The target is a DUF3892 domain-containing protein from Sphingobacteriaceae: MSNRITHIRMSAETGSAEHIVRVKGTNSNGNWENSVAEVITYLKAGYSFYVYAANRSINVTYQKSAAGNEYIKTEPDSTKKDNLLSLPRF

The starting nanobody, numbered sequentially along its chain, is: QVQLVESGGGLVQAGGSLRLSCGASGTIFRIYEMGWYRQASGKQRELVASINIGLNPEYADSVKGRFTISRDNAKNTVYLQMNSLKPEDTAVYYCKAEEPYEFLTYYYWGQGTQVTVSS

Co-folded model of the target and the binder:
């Protein structure tokens, strides 16, 4: 099952992917909304998430910040600005 | 997969009462959260009241003491008793349900029912 992230909620008005705290998305079962921590748990369990941006699907992964907190981001080969940050807010 | 149908909206004079109902149908596993949101013309949709599967309610400050949310878990139905209605309560009222399944939390909206409170 492929899980598309469609919207992000930021902890601050401006920021990096580290400031994404909640996401909305869709899959074949319907529309869902979860915390980034829950998405990371799902990623660690081997489930896939992606964004659709610039007419392509881009996989979502997680990374640990210098402070040790985990966050989601698009996979490498992205520009400095993460494709997640281009998504509508909610 | 899950469909929500609201009823009970209408036109009422200030100080009056209305009771909203929202029934869930379709393929239901277990709805953990049901709630009411409202959207006045030109404004963002806001939470009015929610109630979890354990029957613990939460209310927006603007409706505390006037509105009461309740739910019937066997019927997957949520109710909103609205008393002492004010013109500022005028809005389209939407039912929302949340259903955790596996690791994701699915959400569903009804189509809305209009509540109009005249002075």
């Amino acid at each position: 099952m492929s899980n598309r992230i469609t919207h992000i909620r930021m902890s601050a008005e401006t920021g990096s992917a580290e400031h994404i705290v909640r996401v909305k998305g869709t899959n074949s079962n319907g529309n869902w909304e979860n915390s980034v921590a829950e998405v990371i748990t799902y990623l660690k369990a081997g489930y896939s998430f992606y964004v659709y941006a610039a007419n392509r699907s881009i996989n979502v992964t997680y990374q640990k910040s210098a402070a040790g907190n985990e966050y989601i981001k698009t996979e490498p080969d992205s520009t400095k600005k993460d494709n997640l940050l281009s998504l509508p807010r909610f | 997969q899950v469909q929500l149908v609201e009823s009970g909206g209408g036109l009422v004079q200030a100080g009056g009462s209305l009771r909203l109902s929202c029934g869930a149908s379709g393929t239901i596993f277990r709805i953990y959260e049901m709630g009411w949101y409202r959207q006045a013309s030109g404004k963002q949709r806001e939470l009015v009241a929610s109630i979890n599967i354990g029957l613990n309610p939460e209310y927006a400050d603007s409706v505390k003491g006037r509105f009461t949310i309740s739910r019937d878990n066997a019927k997957n139905t949520v109710y909103l008793q609205m008393n002492s209605l004010k013109p500022e309560d005028t809005a389209v009222y939407y039912c929302k349900a949340e259903e955790p399944y596996e690791f994701l939390t699915y959400y569903y909206w009804g189509q809305g029912t209009q509540v109009t409170v005249s002075s």

All structures and outcomes here are computed predictions, untested by experiment.

## Design 1

The binder's CDR3 loop changes tyrosine 101 to arginine, phenylalanine 103 to tyrosine, leucine 104 to isoleucine and threonine 105 to arginine. Tyr101 grazes target Asn29, Phe103 and Leu104 cover aromatic residues including target Tyr42, and Thr105's backbone hydrogen-bonds to target Glu33 and Asn34. Is this a better binder than its parent, the starting design?

No, it is predicted to be far poorer, with no reliable placement on the target. No single change can be blamed.

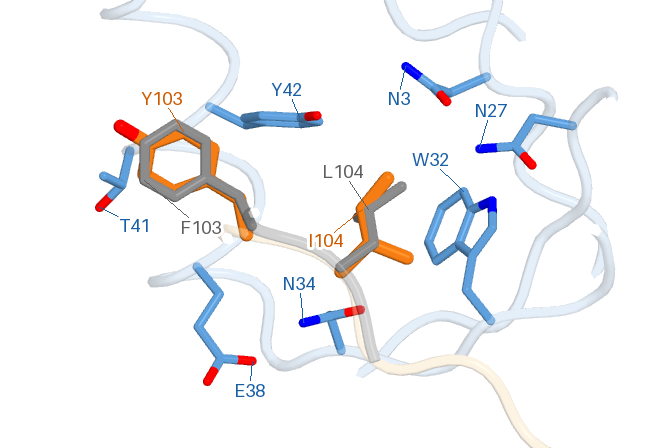
Positions 103 and 104 overlaid on the parent's pose near target Trp32 and Tyr42, with old side chains gray, new ones orange and target residues blue. In every panel, a dashed line is a polar contact in that particular model; the text follows the consensus of the predictions, so the two can differ.

## Design 2

The only change is leucine 104 to valine. Leu104 rests against target Trp32, Tyr42 and Phe49. Is this a gain, a loss or neutral?

A large predicted loss, leaving the binding position uncertain. In this loop, the shorter valine may not reach far enough into the aromatic patch.

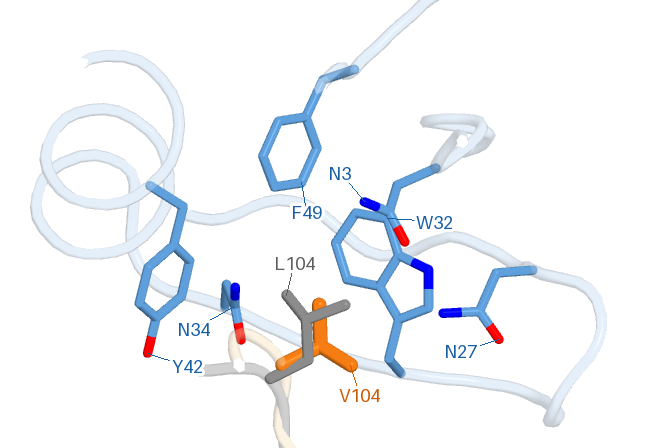
Leucine 104 to valine, near target Trp32, Tyr42 and Phe49.

## Design 3

Leucine 104 to valine now joins phenylalanine 103 to proline and, in CDR1, phenylalanine 29 to aspartate and tyrosine 32 to aspartate. Phe103 lies against target Tyr42 and Tyr47, while the CDR1 pair makes no lasting contact. Is the binder improved?

It appears so: predicted binding improves, and this becomes the parent. Pro103 packs against target Tyr42, Tyr47 and Phe49, and its backbone hydrogen-bonds to Asn34. Val104 meets target Trp32, Asn34 and Phe49. The unchanged Glu102 now touches both target tyrosines, hydrogen-bonding to Tyr47.

Valine alone did badly, so context matters. Proline restricts the backbone and may shape the loop so that valine fits, though the aspartates could contribute without touching the target.

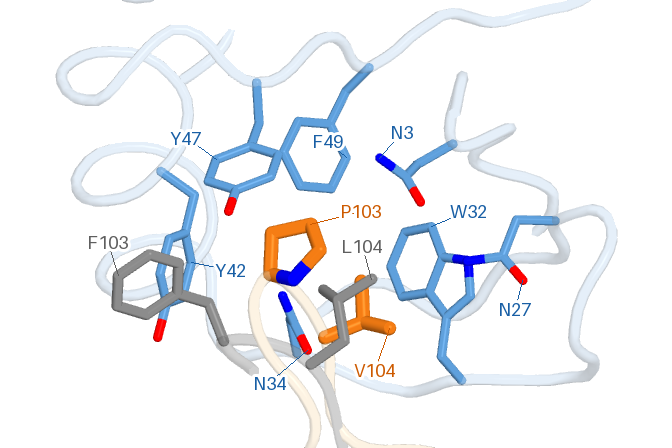
Phenylalanine 103 to proline and leucine 104 to valine, near target Trp32, Tyr42 and Phe49.

## Design 4

Next comes threonine 105 to methionine. Thr105 holds target Glu33 and Asn34 through backbone hydrogen bonds. Does methionine make a better binder?

No, the prediction is poorer. Those bonds survive, but the binder's Tyr106 loses a hydrogen bond to target Asn29. Threonine's branched side chain favors an extended backbone, so it may steady the pairing with this target strand.

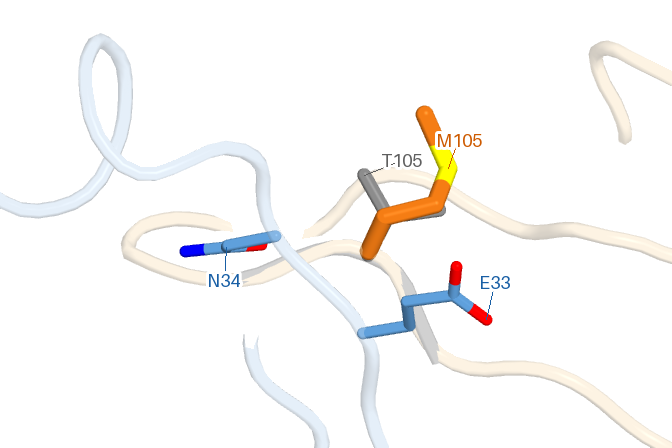
Threonine 105 to methionine, beside target Glu33 and Asn34.

## Design 5

The changes are glutamate 102 to arginine, threonine 105 to tryptophan, tyrosine 106 to isoleucine and tyrosine 107 to arginine. Glu102 bonds to target Tyr47, Tyr106 to Asn27 and Asn29, and the backbones of Thr105 and Tyr107 to the target strand. Gain, loss or neutral?

A large loss is predicted, with no dependable binding arrangement. Losing both tyrosine rings probably strips away packing around target Trp32.

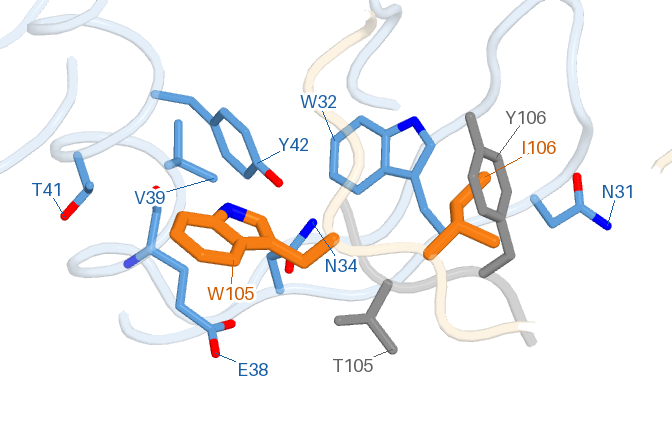
Threonine 105 to tryptophan and tyrosine 106 to isoleucine, near target Trp32 and Asn34.

## Design 6

This design changes lysine 96 to histidine, valine 104 to alanine, tyrosine 106 to phenylalanine and tyrosine 107 to phenylalanine. Lys96 brushes target Glu33, and the others pack around target Trp32. Is that an improvement?

It appears not; modelled binding worsens greatly and the binder sits differently. Phe107 takes over the backbone bonds to target Glu33 and Asn34, Phe106 moves to Met1, Trp32 and Tyr42, and Ala104 touches Tyr42. The loop seems to slip along the strand, perhaps for lack of valine's bulk and Tyr106's hydroxyl.

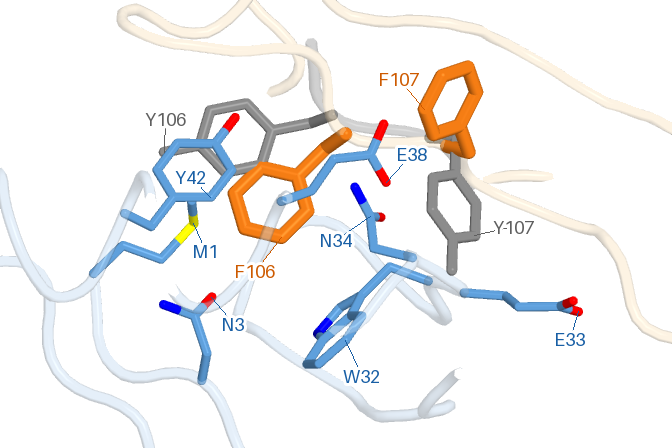
Tyrosines 106 and 107 to phenylalanine near target Trp32 and Glu33, with the parent overlaid on this design's pose.

## Design 7

Here the changes are glutamate 102 to tryptophan, proline 103 to tryptophan, valine 104 to phenylalanine and tyrosine 107 to leucine. The first three cover the target's aromatic patch, while Tyr107 lies along target Asn31 to Glu33. Is this the better binder?

No, it is predicted to be much poorer and finds no convincing fit. Consecutive large rings may crowd a surface that accommodates compact residues.

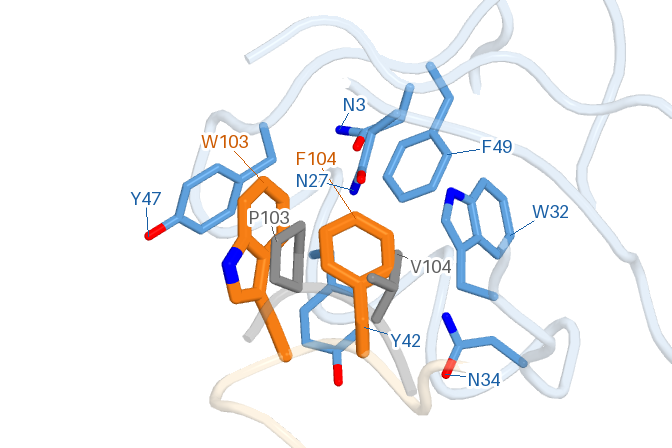
Proline 103 to tryptophan and valine 104 to phenylalanine, near target Tyr42 and Phe49.

## Design 8

Consider glutamate 102 to serine, valine 104 to alanine, threonine 105 to valine and tyrosine 106 to phenylalanine. These residues respectively touch target Tyr47, Phe49, Glu33 and Asn27, among others. Does binding gain, lose or hold?

It loses heavily in the prediction, and the placement is unresolved. Trimming side chains and removing hydroxyls probably sacrifices both packing and hydrogen bonds.

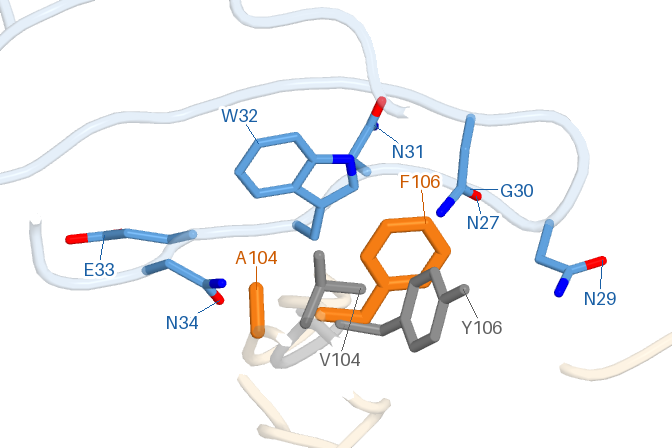
Valine 104 to alanine and tyrosine 106 to phenylalanine, overlaid on the parent's pose near target Asn27 and Trp32.

## Design 9

In CDR2, the change is isoleucine 53 to serine. Ile53 has no stable contact with the target. Is the binder improved?

It appears so: binding is predicted to be better, and this is the new parent. Ser53 also stays clear of the target, so contacts do not explain the gain.

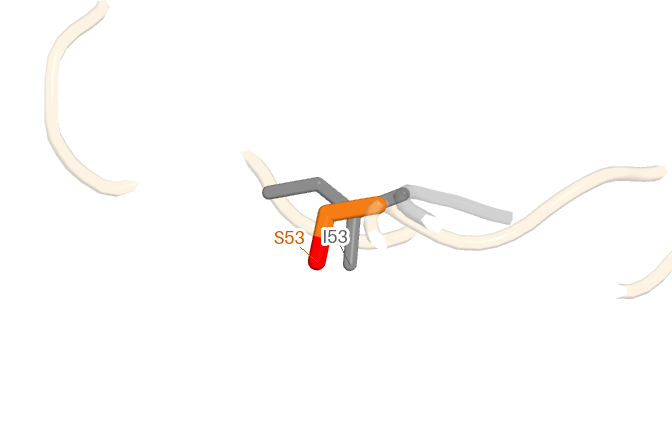
Isoleucine 53 to serine, with no target residue nearby.

## Design 10

The changes are leucine 55 to glycine, proline 103 to phenylalanine, valine 104 to leucine and tyrosine 106 to serine. Leu55 lies outside the interface, Pro103 and Val104 share target Phe49, and Tyr106 spans target Asn27 to Trp32. Does this beat the parent?

No, predicted binding is far poorer, without a settled orientation. Phe103 and Leu104 worked together in the starting design, which casts suspicion on Ser106, though it is not tested alone.

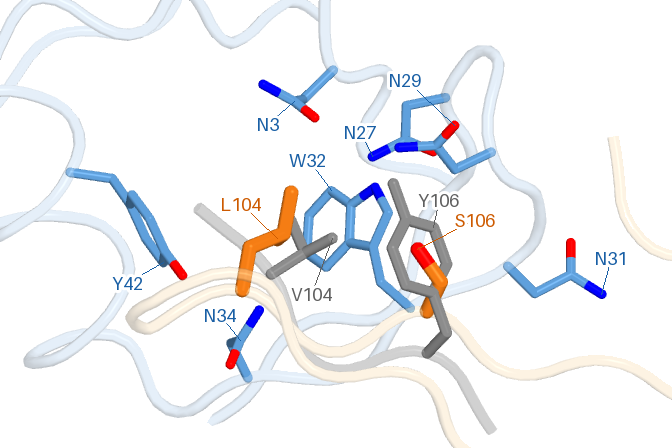
Valine 104 to leucine and tyrosine 106 to serine, near target Asn27 and Trp32.

## Design 11

Now take proline 103 to glycine, valine 104 to threonine, threonine 105 to isoleucine and tyrosine 106 to aspartate. This stretch runs from the target's aromatic patch along its strand to Asn27. Gain, loss or neutral?

A large computed loss, with no credible docking. Glycine may loosen the loop, while threonine and aspartate offer the aromatic residues less nonpolar surface.

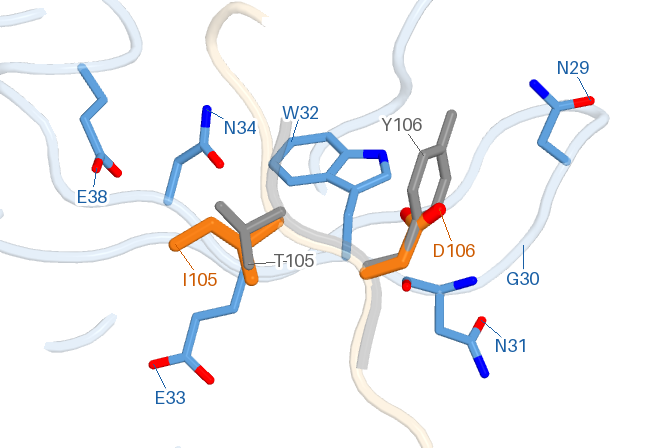
Threonine 105 to isoleucine and tyrosine 106 to aspartate, overlaid on the parent's pose near target Trp32 and Glu33.

## Design 12

The single change is asparagine 56 to serine, at a CDR2 position without lasting target contact. Does it help?

It appears not; predicted binding stays about the same, and the parent is kept. One small polar residue replaces another away from the interface.

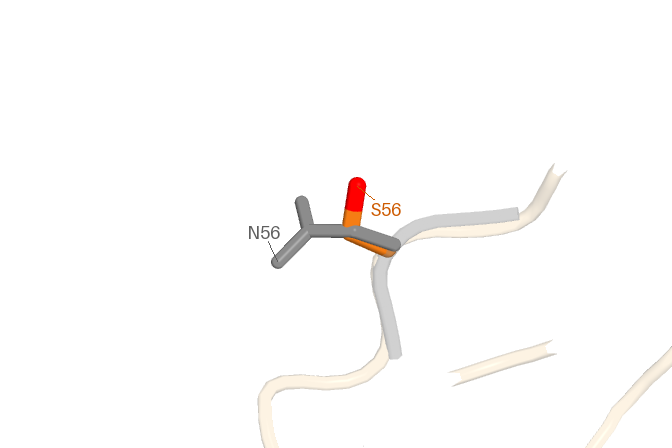
Asparagine 56 to serine, with no target residue nearby.

## Design 13

This design combines lysine 96 to asparagine, glutamate 102 to lysine, proline 103 to glutamine and tyrosine 107 to arginine. Lys96 and Tyr107 reach target Glu33, the former only lightly, while Glu102 and Pro103 meet target Tyr42 and Tyr47. Is it a better binder?

No, it is expected to be far poorer, and its position is uncertain. Long, flexible polar side chains may be weak substitutes for rigid rings here.

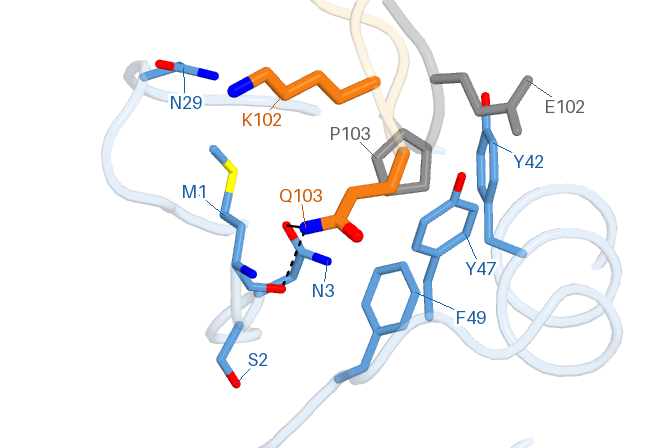
Glutamate 102 to lysine and proline 103 to glutamine, near target Tyr42 and Tyr47.

## Design 14

Asparagine 56 to serine returns with glutamate 58 to asparagine in CDR2, plus glutamate 98 to threonine and tyrosine 101 to isoleucine in CDR3. None of these holds a steady target contact in the parent. Gain, loss or neutral?

A predicted gain, and this becomes the parent. The new residues do not engage the target either, so any effect is presumably indirect, perhaps through loop shape or reduced negative charge. Ser56 alone was neutral, suggesting that at least one other change matters.

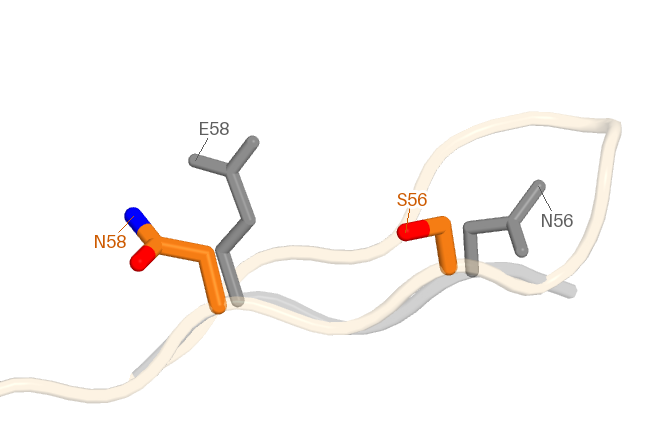
Asparagine 56 to serine and glutamate 58 to asparagine, with no target residue nearby.

## Design 15

The changes are glutamate 102 to tyrosine, proline 103 to valine, tyrosine 106 to tryptophan and tyrosine 107 to lysine. The first pair touches target Tyr42 and Tyr47, Tyr106 bonds to Asn27, and Tyr107 packs against Lys24 and the strand. Is the binder improved?

It appears not; predicted binding falls sharply, with no trustworthy fit. Among several possible causes, Lys107 could be repelled by target Lys24.

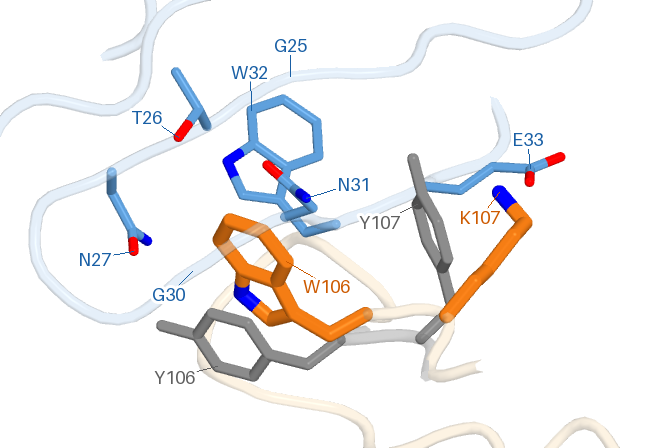
Tyrosine 106 to tryptophan and tyrosine 107 to lysine, overlaid on the parent's pose near target Asn31 and Trp32.

## Design 16

The lone change is proline 103 to tryptophan. Pro103 nestles against target Tyr42, Tyr47 and Phe49. Does tryptophan bind better?

No, it is predicted to bind far more poorly, with no clear placement. Since phenylalanine served here beside Leu104, aromatic character itself seems tolerable. The loop with Val104 more likely depends on proline's shape and rigidity.

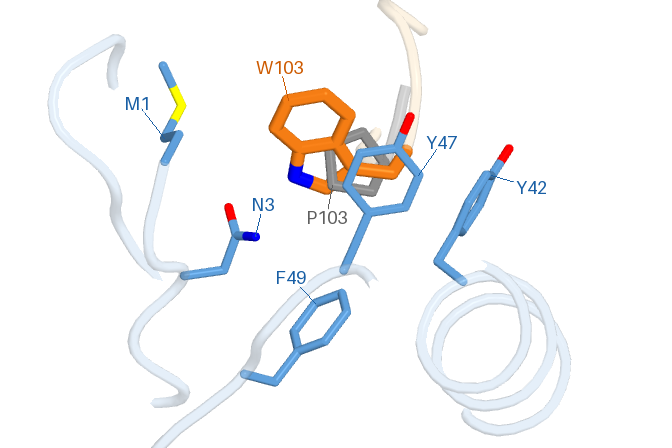
Proline 103 to tryptophan, near target Tyr42, Tyr47 and Phe49.

## Design 17

Here come proline 103 to arginine, valine 104 to isoleucine, tyrosine 106 to phenylalanine and tyrosine 107 to tryptophan. Pro103 touches target Phe49, and the others surround target Trp32. Gain, loss or neutral?

A large predicted loss, leaving the complex poorly defined. Three changes are chemically mild, so replacing proline may be enough to explain it.

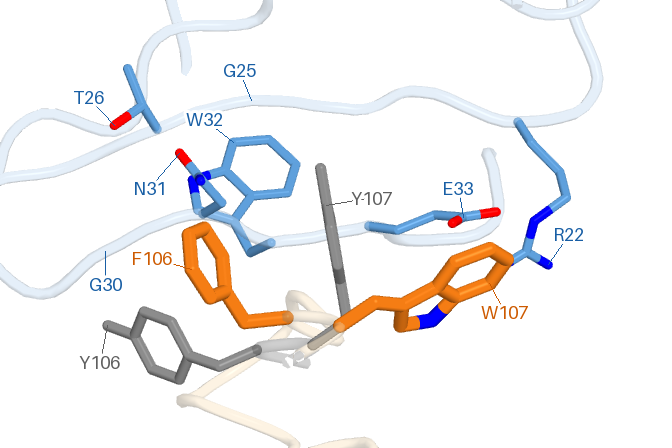
Tyrosine 106 to phenylalanine and tyrosine 107 to tryptophan, overlaid on the parent's pose near target Asn31 and Trp32.

## Design 18

The changes are glutamate 102 to valine, proline 103 to threonine, tyrosine 106 to threonine and tyrosine 107 to threonine. The first two contact target Tyr42 and Tyr47, and the tyrosines flank target Trp32. Is this an improvement?

It appears not; computed binding is much worse, with no reliable orientation. Short branched residues suit strands but probably cannot cover the surface the tyrosines do.

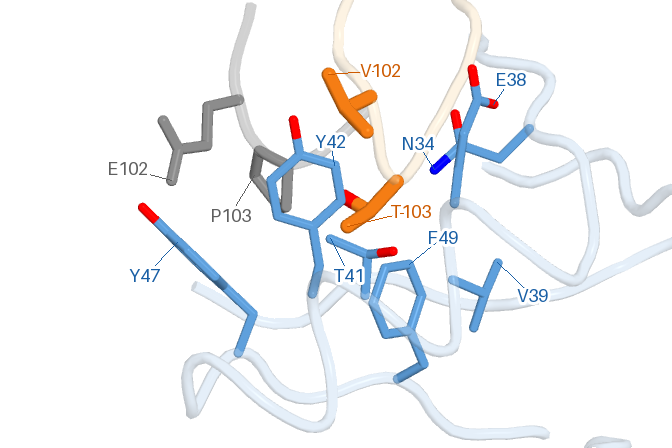
Glutamate 102 to valine and proline 103 to threonine, overlaid on the parent's pose near target Tyr42 and Tyr47.

## Design 19

This design changes proline 103 to methionine, threonine 105 to arginine, tyrosine 106 to phenylalanine and tyrosine 107 to histidine. The backbones of 103, 105 and 107 bond to the target strand, and Tyr106 bonds to target Asn27. Is it the better binder?

No, the prediction is far poorer and the placement doubtful. Losing proline's constraint and Tyr106's hydroxyl could both contribute.

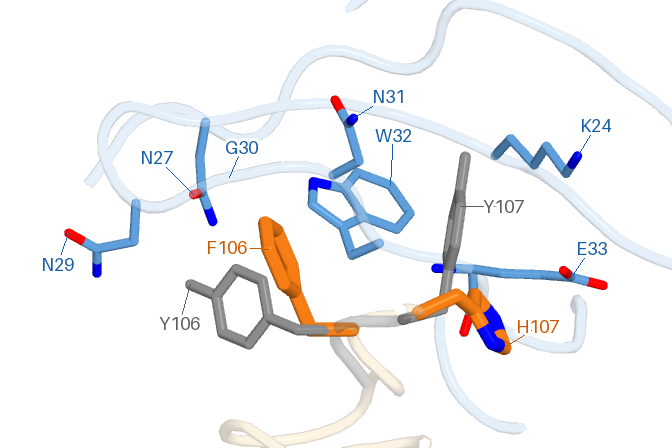
Tyrosine 106 to phenylalanine and tyrosine 107 to histidine, overlaid on the parent's pose near target Asn27 and Trp32.

## What the target wants

The best is design 14, which carries forward the changes of designs 3 and 9. It has a confidently modelled interface and is predicted to bind far better than the start: QVQLVESGGGLVQAGGSLRLSCGASGTIDRIDEMGWYRQASGKQRELVASINSGLSPNYADSVKGRFTISRDNAKNTVYLQMNSLKPEDTAVYYCKATEPIEPVTYYYWGQGTQVTVSS

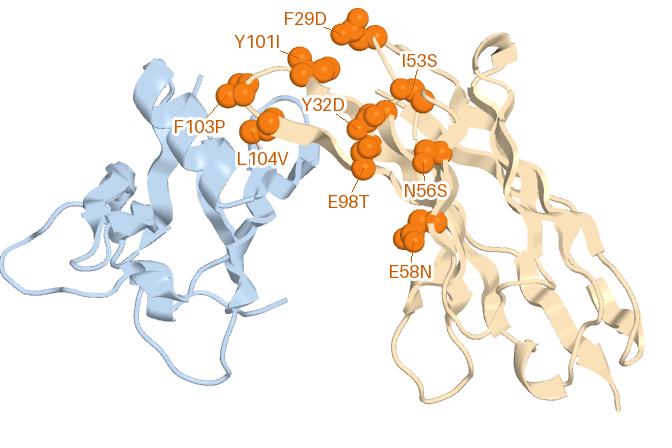
The final complex, with the target pale blue, the binder pale orange and side chains that differ from the start as orange spheres.

The predictions favor an interface carried by binder residues 102 to 107. Glu102 offers a hydrogen-bonding side chain to target Tyr47. Rigid Pro103 and compact, nonpolar Val104 fit the aromatic patch of target Trp32, Tyr42, Tyr47 and Phe49. Thr105 and Tyr107 pair their backbones with the target strand from Asn31 to Asn34, and threonine is preferred to methionine at 105. Tyrosines at 106 and 107 pack around target Trp32, with Tyr106 also bonding to Asn27, although neither they nor Glu102 are changed in isolation.

The predictions discourage tryptophan at 103, valine at 104 with the original Phe103, and broad rewrites that remove the tyrosines. Once this stretch fits, they favor leaving it intact and exploring positions off the interface, such as 53 and the group of 58, 98 and 101.